# Minibinder variants against desampylase

Target, desampylase from *Pyrococcus furiosus*: MPSSSKSDFSFSTLIIPQHYLRAILKVVSSSSVEVCGFLFGKENRVLKVRFIRNRLNSPVEFEMDPEEMLKALEEAEQENLEVVGIFHSHIACPPIPSGKDLEGMKRWPVIWLIVNEKGEYKAWILSEKNKISEVKIVVE

Starting binder: SEQQRLVARARRLRAEYEREGLLSHTADVIFQFLEEVADDPKFEKVIRRLVQLLEARFARDAREAARR

Predicted complex (target, then binder):
């Protein structure tokens, strides 16, 4: 049951509470740089959102600050939460993975939620052959 | 190098997780991240701390499995 096993069922849908999605979109709408962070929870269900500082401070790319990333993973461990996904924003672009996003998805082979300042959002996963597939979002 | 030693230690730990049937999704994701940044020296401190985190988690999970 290798890496990225693909219990494919758990990666075909992302379940996210409405209040978390709204919080992400609100922060994104007021940000002049890309916003990013973790979606923590169990399997494909988001139970906690953690914003991480974009150390690049860039409107066109992001990189999670390594120290904040580590702190967030330690906090999730203490709460028995798993990494369900990563989110980040685009500015003036559709919520579709860029080439830079593809490189990040290799680092974090989980569900990627991409949002933009217009309130559009989509979720994506990278297969073992580096093929991008859309993940259905269920807002609860 | 120290970073290479840390990465080798992580690989051995992943094998232990697999052998014991304890490899969780989060652990698997973190191990994948460690492989992706293995050669980037700016991540040495992060790699060290993540390996320590995974070791502590393994010890805890192994104790829980043994009590069943």
């Amino acid at each position: 049951m290798p890496s990225s096993s693909k219990s494919d069922f758990s990666f075909s849908t992302l379940i996210i509470p409405q209040h978390y999605l709204r919080a992400i979109l609100k922060v994104v709408s007021s940000s002049s740089v890309e916003v990013c962070g973790f979606l923590f929870g169990k399997e494909n269900r988001v139970l906690k959102v953690r914003f991480i500082r974009n150390r690049l401070n860039s409107p066109v790319e992001f990189e999670m600050d390594p120290e904040e990333m580590l702190k967030a993973l330690e906090e999730a461990e203490q709460e028995n939460l798993e990494v369900v996904g990563i989110f980040h924003s685009h500015i003036a672009c559709p919520p579709i993975p860029s080439g830079k996003d593809l490189e990040g998805m290799k680092r974090w082979p989980v569900i990627w939620l991409i949002v933009n300042e217009k309130g559009e959002y989509k979720a994506w996963i990278l297969s073992e052959k580096n093929k991008i597939s859309e993940v259905k979002i269920v807002v609860e | 190098s120290e970073q290479q030693r840390l990465v080798a230690r992580a690989r051995r730990l992943r094998a232990e997780y697999e052998r014991e049937g304890l490899l969780s999704h989060t652990a698997d994701v973190i191990f994948q991240f460690l492989e992706e940044v293995a050669d980037d020296p700016k991540f040495e401190k992060v790699i060290r701390r993540l390996v320590q985190l995974l070791e502590a988690r393994f010890a805890r999970d192994a104790r829980e499995a043994a009590r069943r």

All structures, and all judgments of whether a change raises, lowers or preserves binding, are computed rather than measured.

## The acidic patch

The first variant is Thr26→Tyr + Leu53→Arg + Arg57→Gln. In binder helix 2, Thr26 hydrogen-bonds to target Glu82 and the Val83 backbone. In helix 3, Leu53 rests against target Glu74 and Glu77, while Arg57 pairs with Glu77 and Glu82.

Affinity is estimated to be higher than the starting binder's, making this the best design so far. Tyr26 hydrogen-bonds to the target's Leu73 backbone, Arg53 takes over the Glu77 salt bridge, and Gln57 only grazes Glu77. A shifted pose brings binder Ile30 against Leu73, which may help, but no substitution can be credited alone.

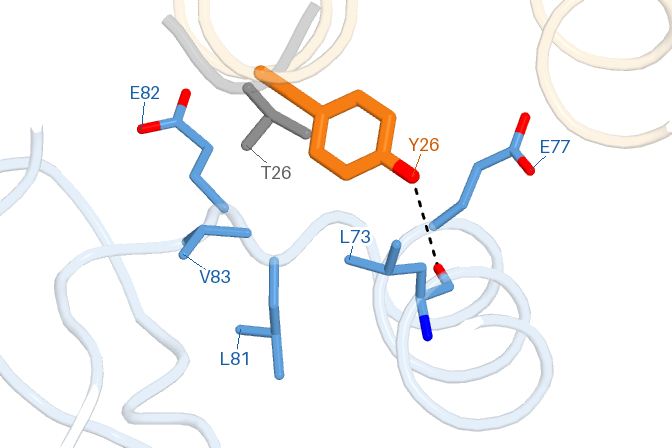
Thr26→Tyr, with the old side chain gray, the new one orange, and target residues including Leu73, Glu82 and Val83 blue. Only one of the repeated predictions is pictured each time, with dashes for its possible hydrogen bonds; the text counts only contacts that most of the models share.

## Helix 2 and the hydrophobic surface

Gln32→Arg replaces a helix 2 residue lying against target Pro109.

The sequence containing it is predicted to bind about as tightly as the best design so far and is set aside. Arg32 still touches Pro109, and its charge apparently finds no partner in this pose.

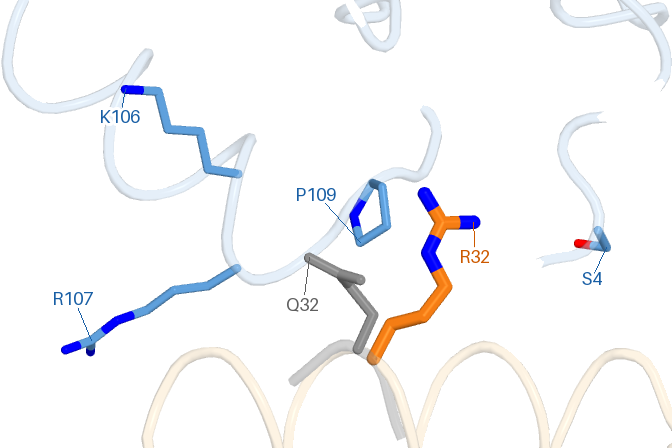
Gln32→Arg near target Lys106, Arg107 and Pro109.

Ile30→Met + Gln32→Arg combines that substitution with a change to the isoleucine touching target Leu73 and Trp108.

With this pair, the binder is expected to bind more avidly, and both are carried forward. The pose shifts: Met30 meets target Leu70 and Leu73, while Arg32 lies along Trp108 and Pro109 and hydrogen-bonds to the Arg107 backbone. Since Arg32 alone made little difference, flexible methionine probably helps, directly or by letting the arginine settle.

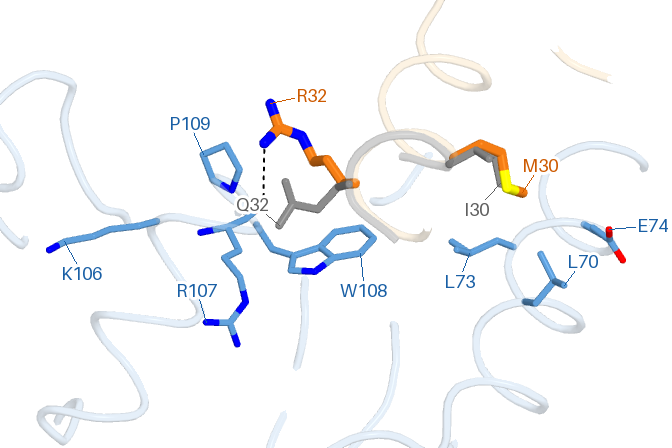
Ile30→Met + Gln32→Arg near target Leu70, Leu73, Arg107 and Trp108, with the old binder overlaid on the new pose.

His25→Asn + Arg63→Ala changes a histidine that touches target Glu82 and Val83 and hydrogen-bonds to the latter's backbone. Binder Arg63, in helix 3, has no lasting target contact.

With these in place, modelled binding is far weaker, and the pair is dropped. Asn25 retains only the Glu82 contact. Losing Val83 plausibly hurts in this pose, although an indirect effect of Ala63 cannot be excluded.

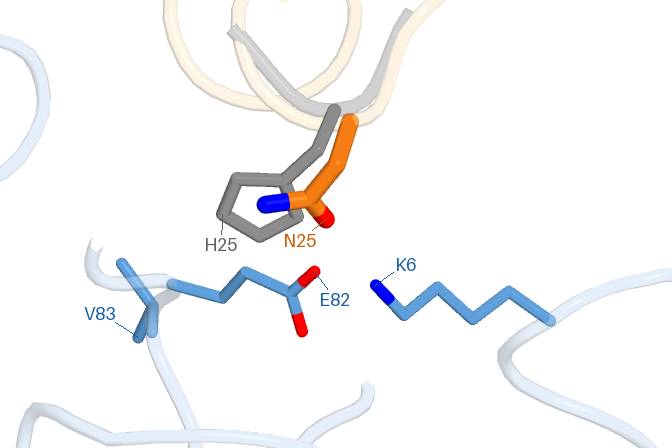
His25→Asn beside target Lys6, Glu82 and Val83.

Phe33→Gln + Val37→Met alters the middle and end of helix 2. Phe33 covers target Pro66, Met69 and Leu70, and Val37 also touches Pro66.

Under these substitutions, predicted affinity falls sharply, and neither is kept. The binder cannot be placed reliably, so its new contacts are unknown. A polar amide probably suits this hydrophobic surface poorly, though the longer Met37 may contribute.

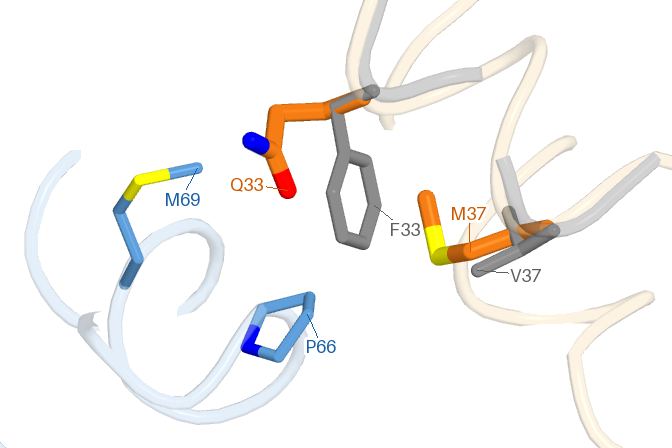
Phe33→Gln + Val37→Met near target Pro66 and Met69, with the old binder overlaid on the new pose.

Arg32→Tyr + Phe33→Ile + Glu36→Trp changes the same phenylalanine and two helix neighbours. Arg32 contacts target Arg107, Trp108 and Pro109; Glu36 forms a salt bridge with Arg107 and a hydrogen bond with Trp108.

This variant's affinity is estimated to be lower than that of the best design so far, which stands. In a shifted pose, Tyr32 touches target Met69 and Trp108, Ile33 lacks the Leu70 contact, and Trp36 turns toward Glu63, Met64 and Met69. Giving up the polar links to target Arg107 may outweigh the new packing.

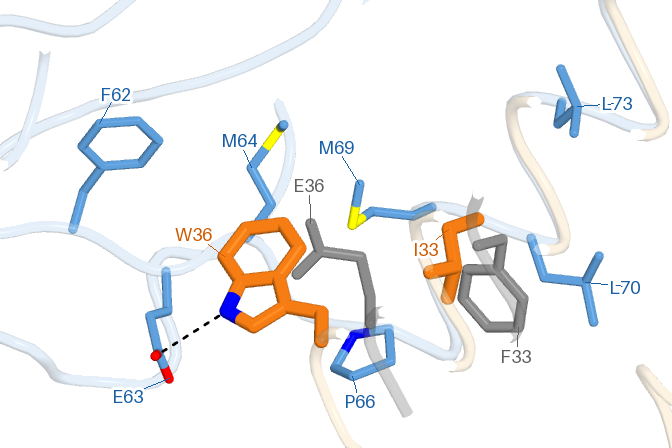
Glu36→Trp + Phe33→Ile among target Glu63, Met64, Pro66 and Met69.

In Tyr26→Lys + Glu36→Trp + Val37→Tyr, the outgoing tyrosine touches target Glu77, the glutamate holds Arg107 and Trp108, and the valine meets Pro66.

The sequence is predicted to bind much more loosely and is discarded. Lys26 pairs with target Glu77, Trp36 lies among Gly104, Arg107, Trp108 and Trp112, and Tyr37 reaches Glu63, Met64 and Met69. However, the pose moves, separating binder Met30 from Leu70 and binder Arg32 from Trp108 and the Arg107 backbone. The added rings may gain their contacts by displacing more useful ones.

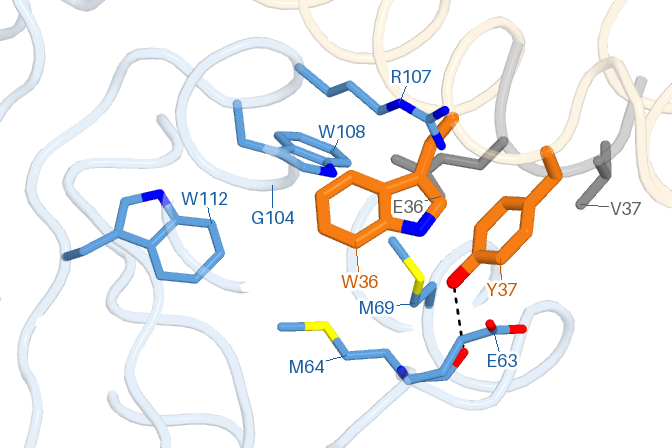
Glu36→Trp + Val37→Tyr near target Glu63, Met69, Arg107 and Trp108.

Tyr26→Thr + Phe33→Leu + Gln57→Arg replaces the rings lying on target Glu77 and on Pro66, Met69 and Leu70, plus a glutamine without a stable partner.

With these changes, the model suggests more avid binding, and this becomes the best design so far. As the pose adjusts, Thr26 hydrogen-bonds to target Glu82 and the Val83 backbone, and Arg57 bridges Glu77 and Glu82. Leu33 keeps the phenylalanine's partners and adds target Trp108. Polar pairing and a better hydrophobic fit could each contribute.

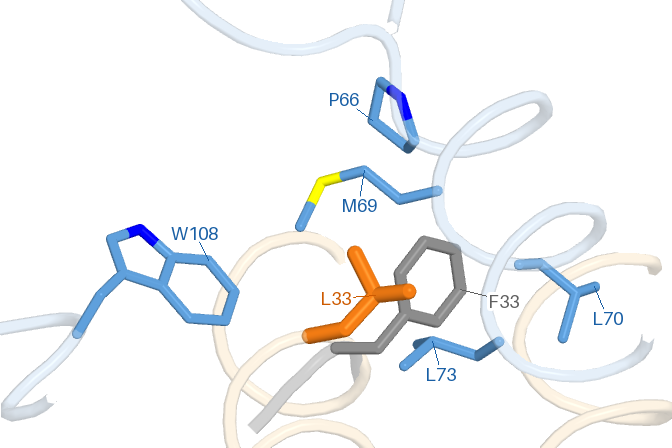
Phe33→Leu against target Pro66, Met69, Leu70, Leu73 and Trp108.

## The rim and flanking loops

Arg53→Asn shortens a helix 3 residue that forms salt bridges with target Glu74 and Glu77.

With it in place, computed binding is about the same, so Arg53 stays. Asn53 touches and hydrogen-bonds to Glu74, suggesting that positive charge is dispensable here.

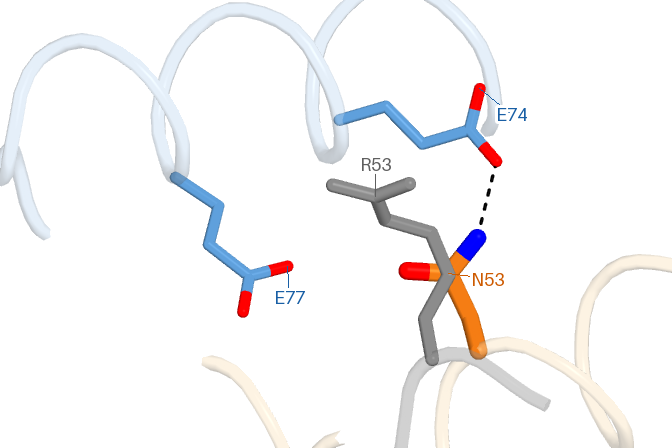
Arg53→Asn beside target Glu74 and Glu77.

Next comes His25→Trp + Thr26→Lys + Glu36→Tyr. His25 now only brushes target Val83 and Val110, Thr26 bonds to Glu82 and Val83, and Glu36 pairs with Arg107 while sitting near the like-charged Glu63.

Predicted affinity hardly moves, and the variant is set aside. Trp25 contacts target Lys6, Val83 and Val110, Lys26 hydrogen-bonds to Asn80, and Tyr36 to Glu63. These gains may be offset by losing the threonine's bonds and binder Val29's packing against target Phe38 and Trp108.

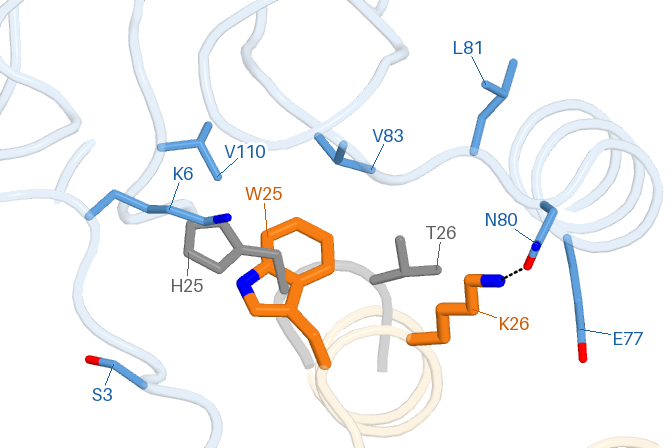
His25→Trp + Thr26→Lys near target Lys6, Asn80, Val83 and Val110.

Glu36→Arg + Phe43→Tyr reverses the charge between target Glu63 and Arg107 and adds a hydroxyl to a binder loop residue resting on target Pro66 and Glu67.

Affinity is estimated to exceed that of the best design so far, and both substitutions are kept. Arg36 forms a salt bridge with Glu63 and lies along Arg107 and Trp108, despite Arg107's like charge. Tyr43 preserves the ring contacts and hydrogen-bonds to target Arg55. Either new polar link could explain the gain.

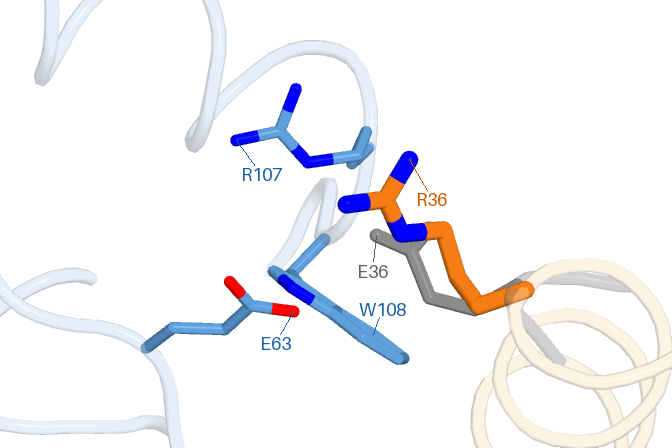
Glu36→Arg among target Glu63, Arg107 and Trp108.

Ser24→Gln + His25→Leu + Arg36→Glu changes a loop serine skimming target Glu82, the histidine now touching Phe11, and the arginine paired with Glu63.

This sequence is predicted to bind with essentially unchanged tightness and is not adopted. Gln24 meets target Lys6, Leu25 meets Val110, and Glu36 pairs with Arg107 again. Binder position 36 seems able to use either charge, although the other substitutions could mask a cost.

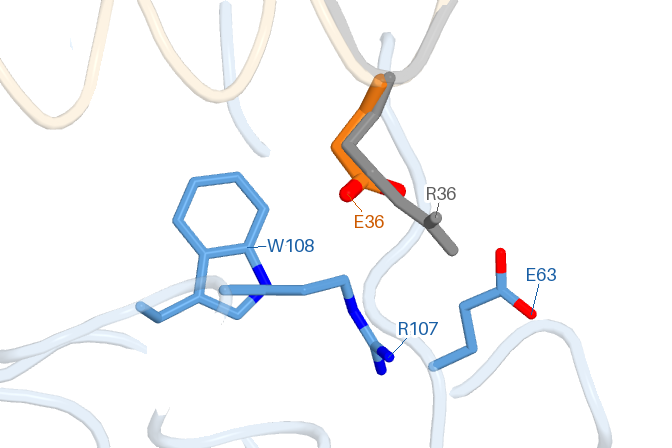
Arg36→Glu among target Glu63, Arg107 and Trp108.

Thr26→Trp enlarges the residue hydrogen-bonded to target Glu82 and the Val83 backbone.

With it, the binder is expected to bind much as before, so Thr26 remains. Trp26 spreads over target Leu73 and Glu77 and hydrogen-bonds to the Leu73 backbone, while its own backbone bonds to Glu82. The added packing appears only to compensate for the threonine's lost bonds.

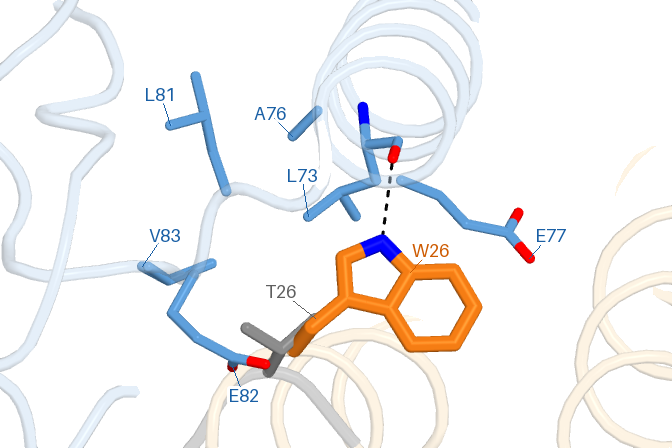
Thr26→Trp near target Leu73, Glu77, Glu82 and Val83.

Leu23→Val + His25→Phe replaces a loop leucine with no persistent target contact and the histidine beside target Phe11.

With these in place, predicted binding is weaker, and neither is retained. Val23 touches target Pro2, Ser5 and Phe9, and Phe25 touches Phe9 and Val110. Meanwhile, binder Arg32 loses its bond to the target's Lys106 backbone. Contacts near the target's possibly flexible amino terminus may be a poor exchange.

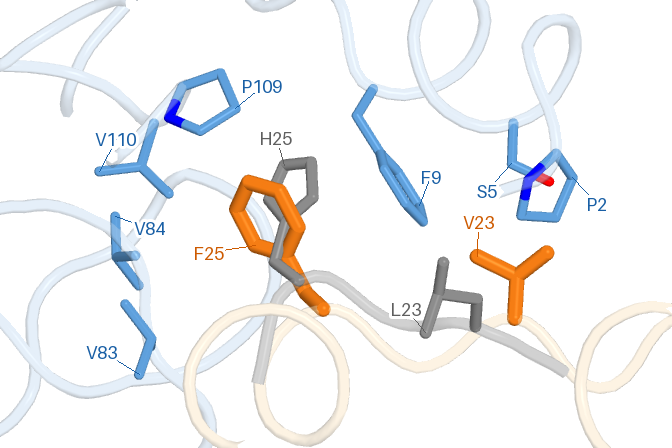
Leu23→Val + His25→Phe near target Pro2, Ser5, Phe9 and Val110.

Arg53→Leu removes the charge from a residue lying against target Glu74 and paired with Glu77.

Under this substitution, computed affinity moves slightly upward, and it is kept. Leu53 maintains the Glu74 contact, while binder Arg60 picks up a salt bridge to Glu77. Leucine probably supplies enough packing while nearby arginines satisfy the charge.

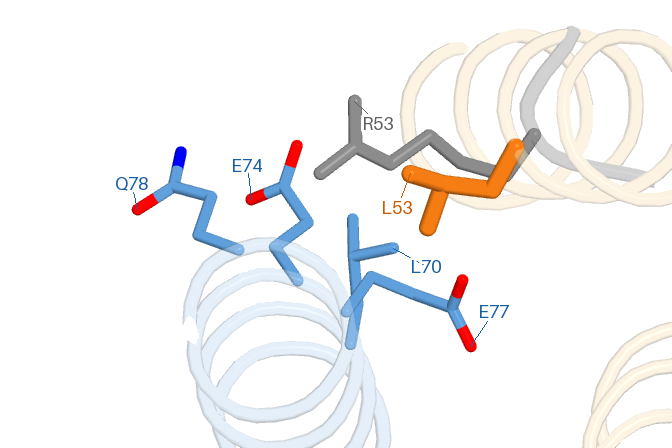
Arg53→Leu beside target Leu70, Glu74 and Glu77.

## The whole interface

The best design overall is predicted to bind far more strongly than the start, with a confidently modelled interface. Its net changes are Ile30→Met + Gln32→Arg + Phe33→Leu + Glu36→Arg + Phe43→Tyr.

Final binder: SEQQRLVARARRLRAEYEREGLLSHTADVMFRLLERVADDPKYEKVIRRLVQLLEARFARDAREAARR

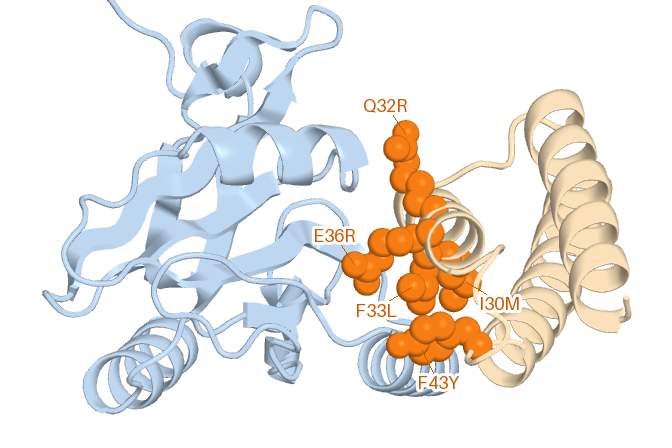
The final complex, with the target pale blue, the binder pale orange, and side chains differing from the start as orange spheres.

The predictions favor a hydrophobic centre of moderately sized side chains. Binder Val29, Met30, Leu33 and Val37, supported by Val46 and Leu50, cover target Phe38, Pro66, Met69, Leu70, Leu73 and Trp108.

Around it, they favor polar groups with specific partners: binder Thr26 for target Glu82 and Val83, Arg32 for the Lys106 and Arg107 backbone, Arg36 for Glu63, and Tyr43 for Arg55. On helix 3, Arg49, Arg57 and Arg60 complement target Glu74, Glu77 and Glu82. Binder position 53 needs no charge, and position 26 also tolerates tryptophan.

The cautions come from combined substitutions and are less certain. The predictions discourage a polar residue at binder position 33, tryptophan at 36 alongside another new aromatic residue, asparagine at 25, and trading established contacts for the target's amino terminus.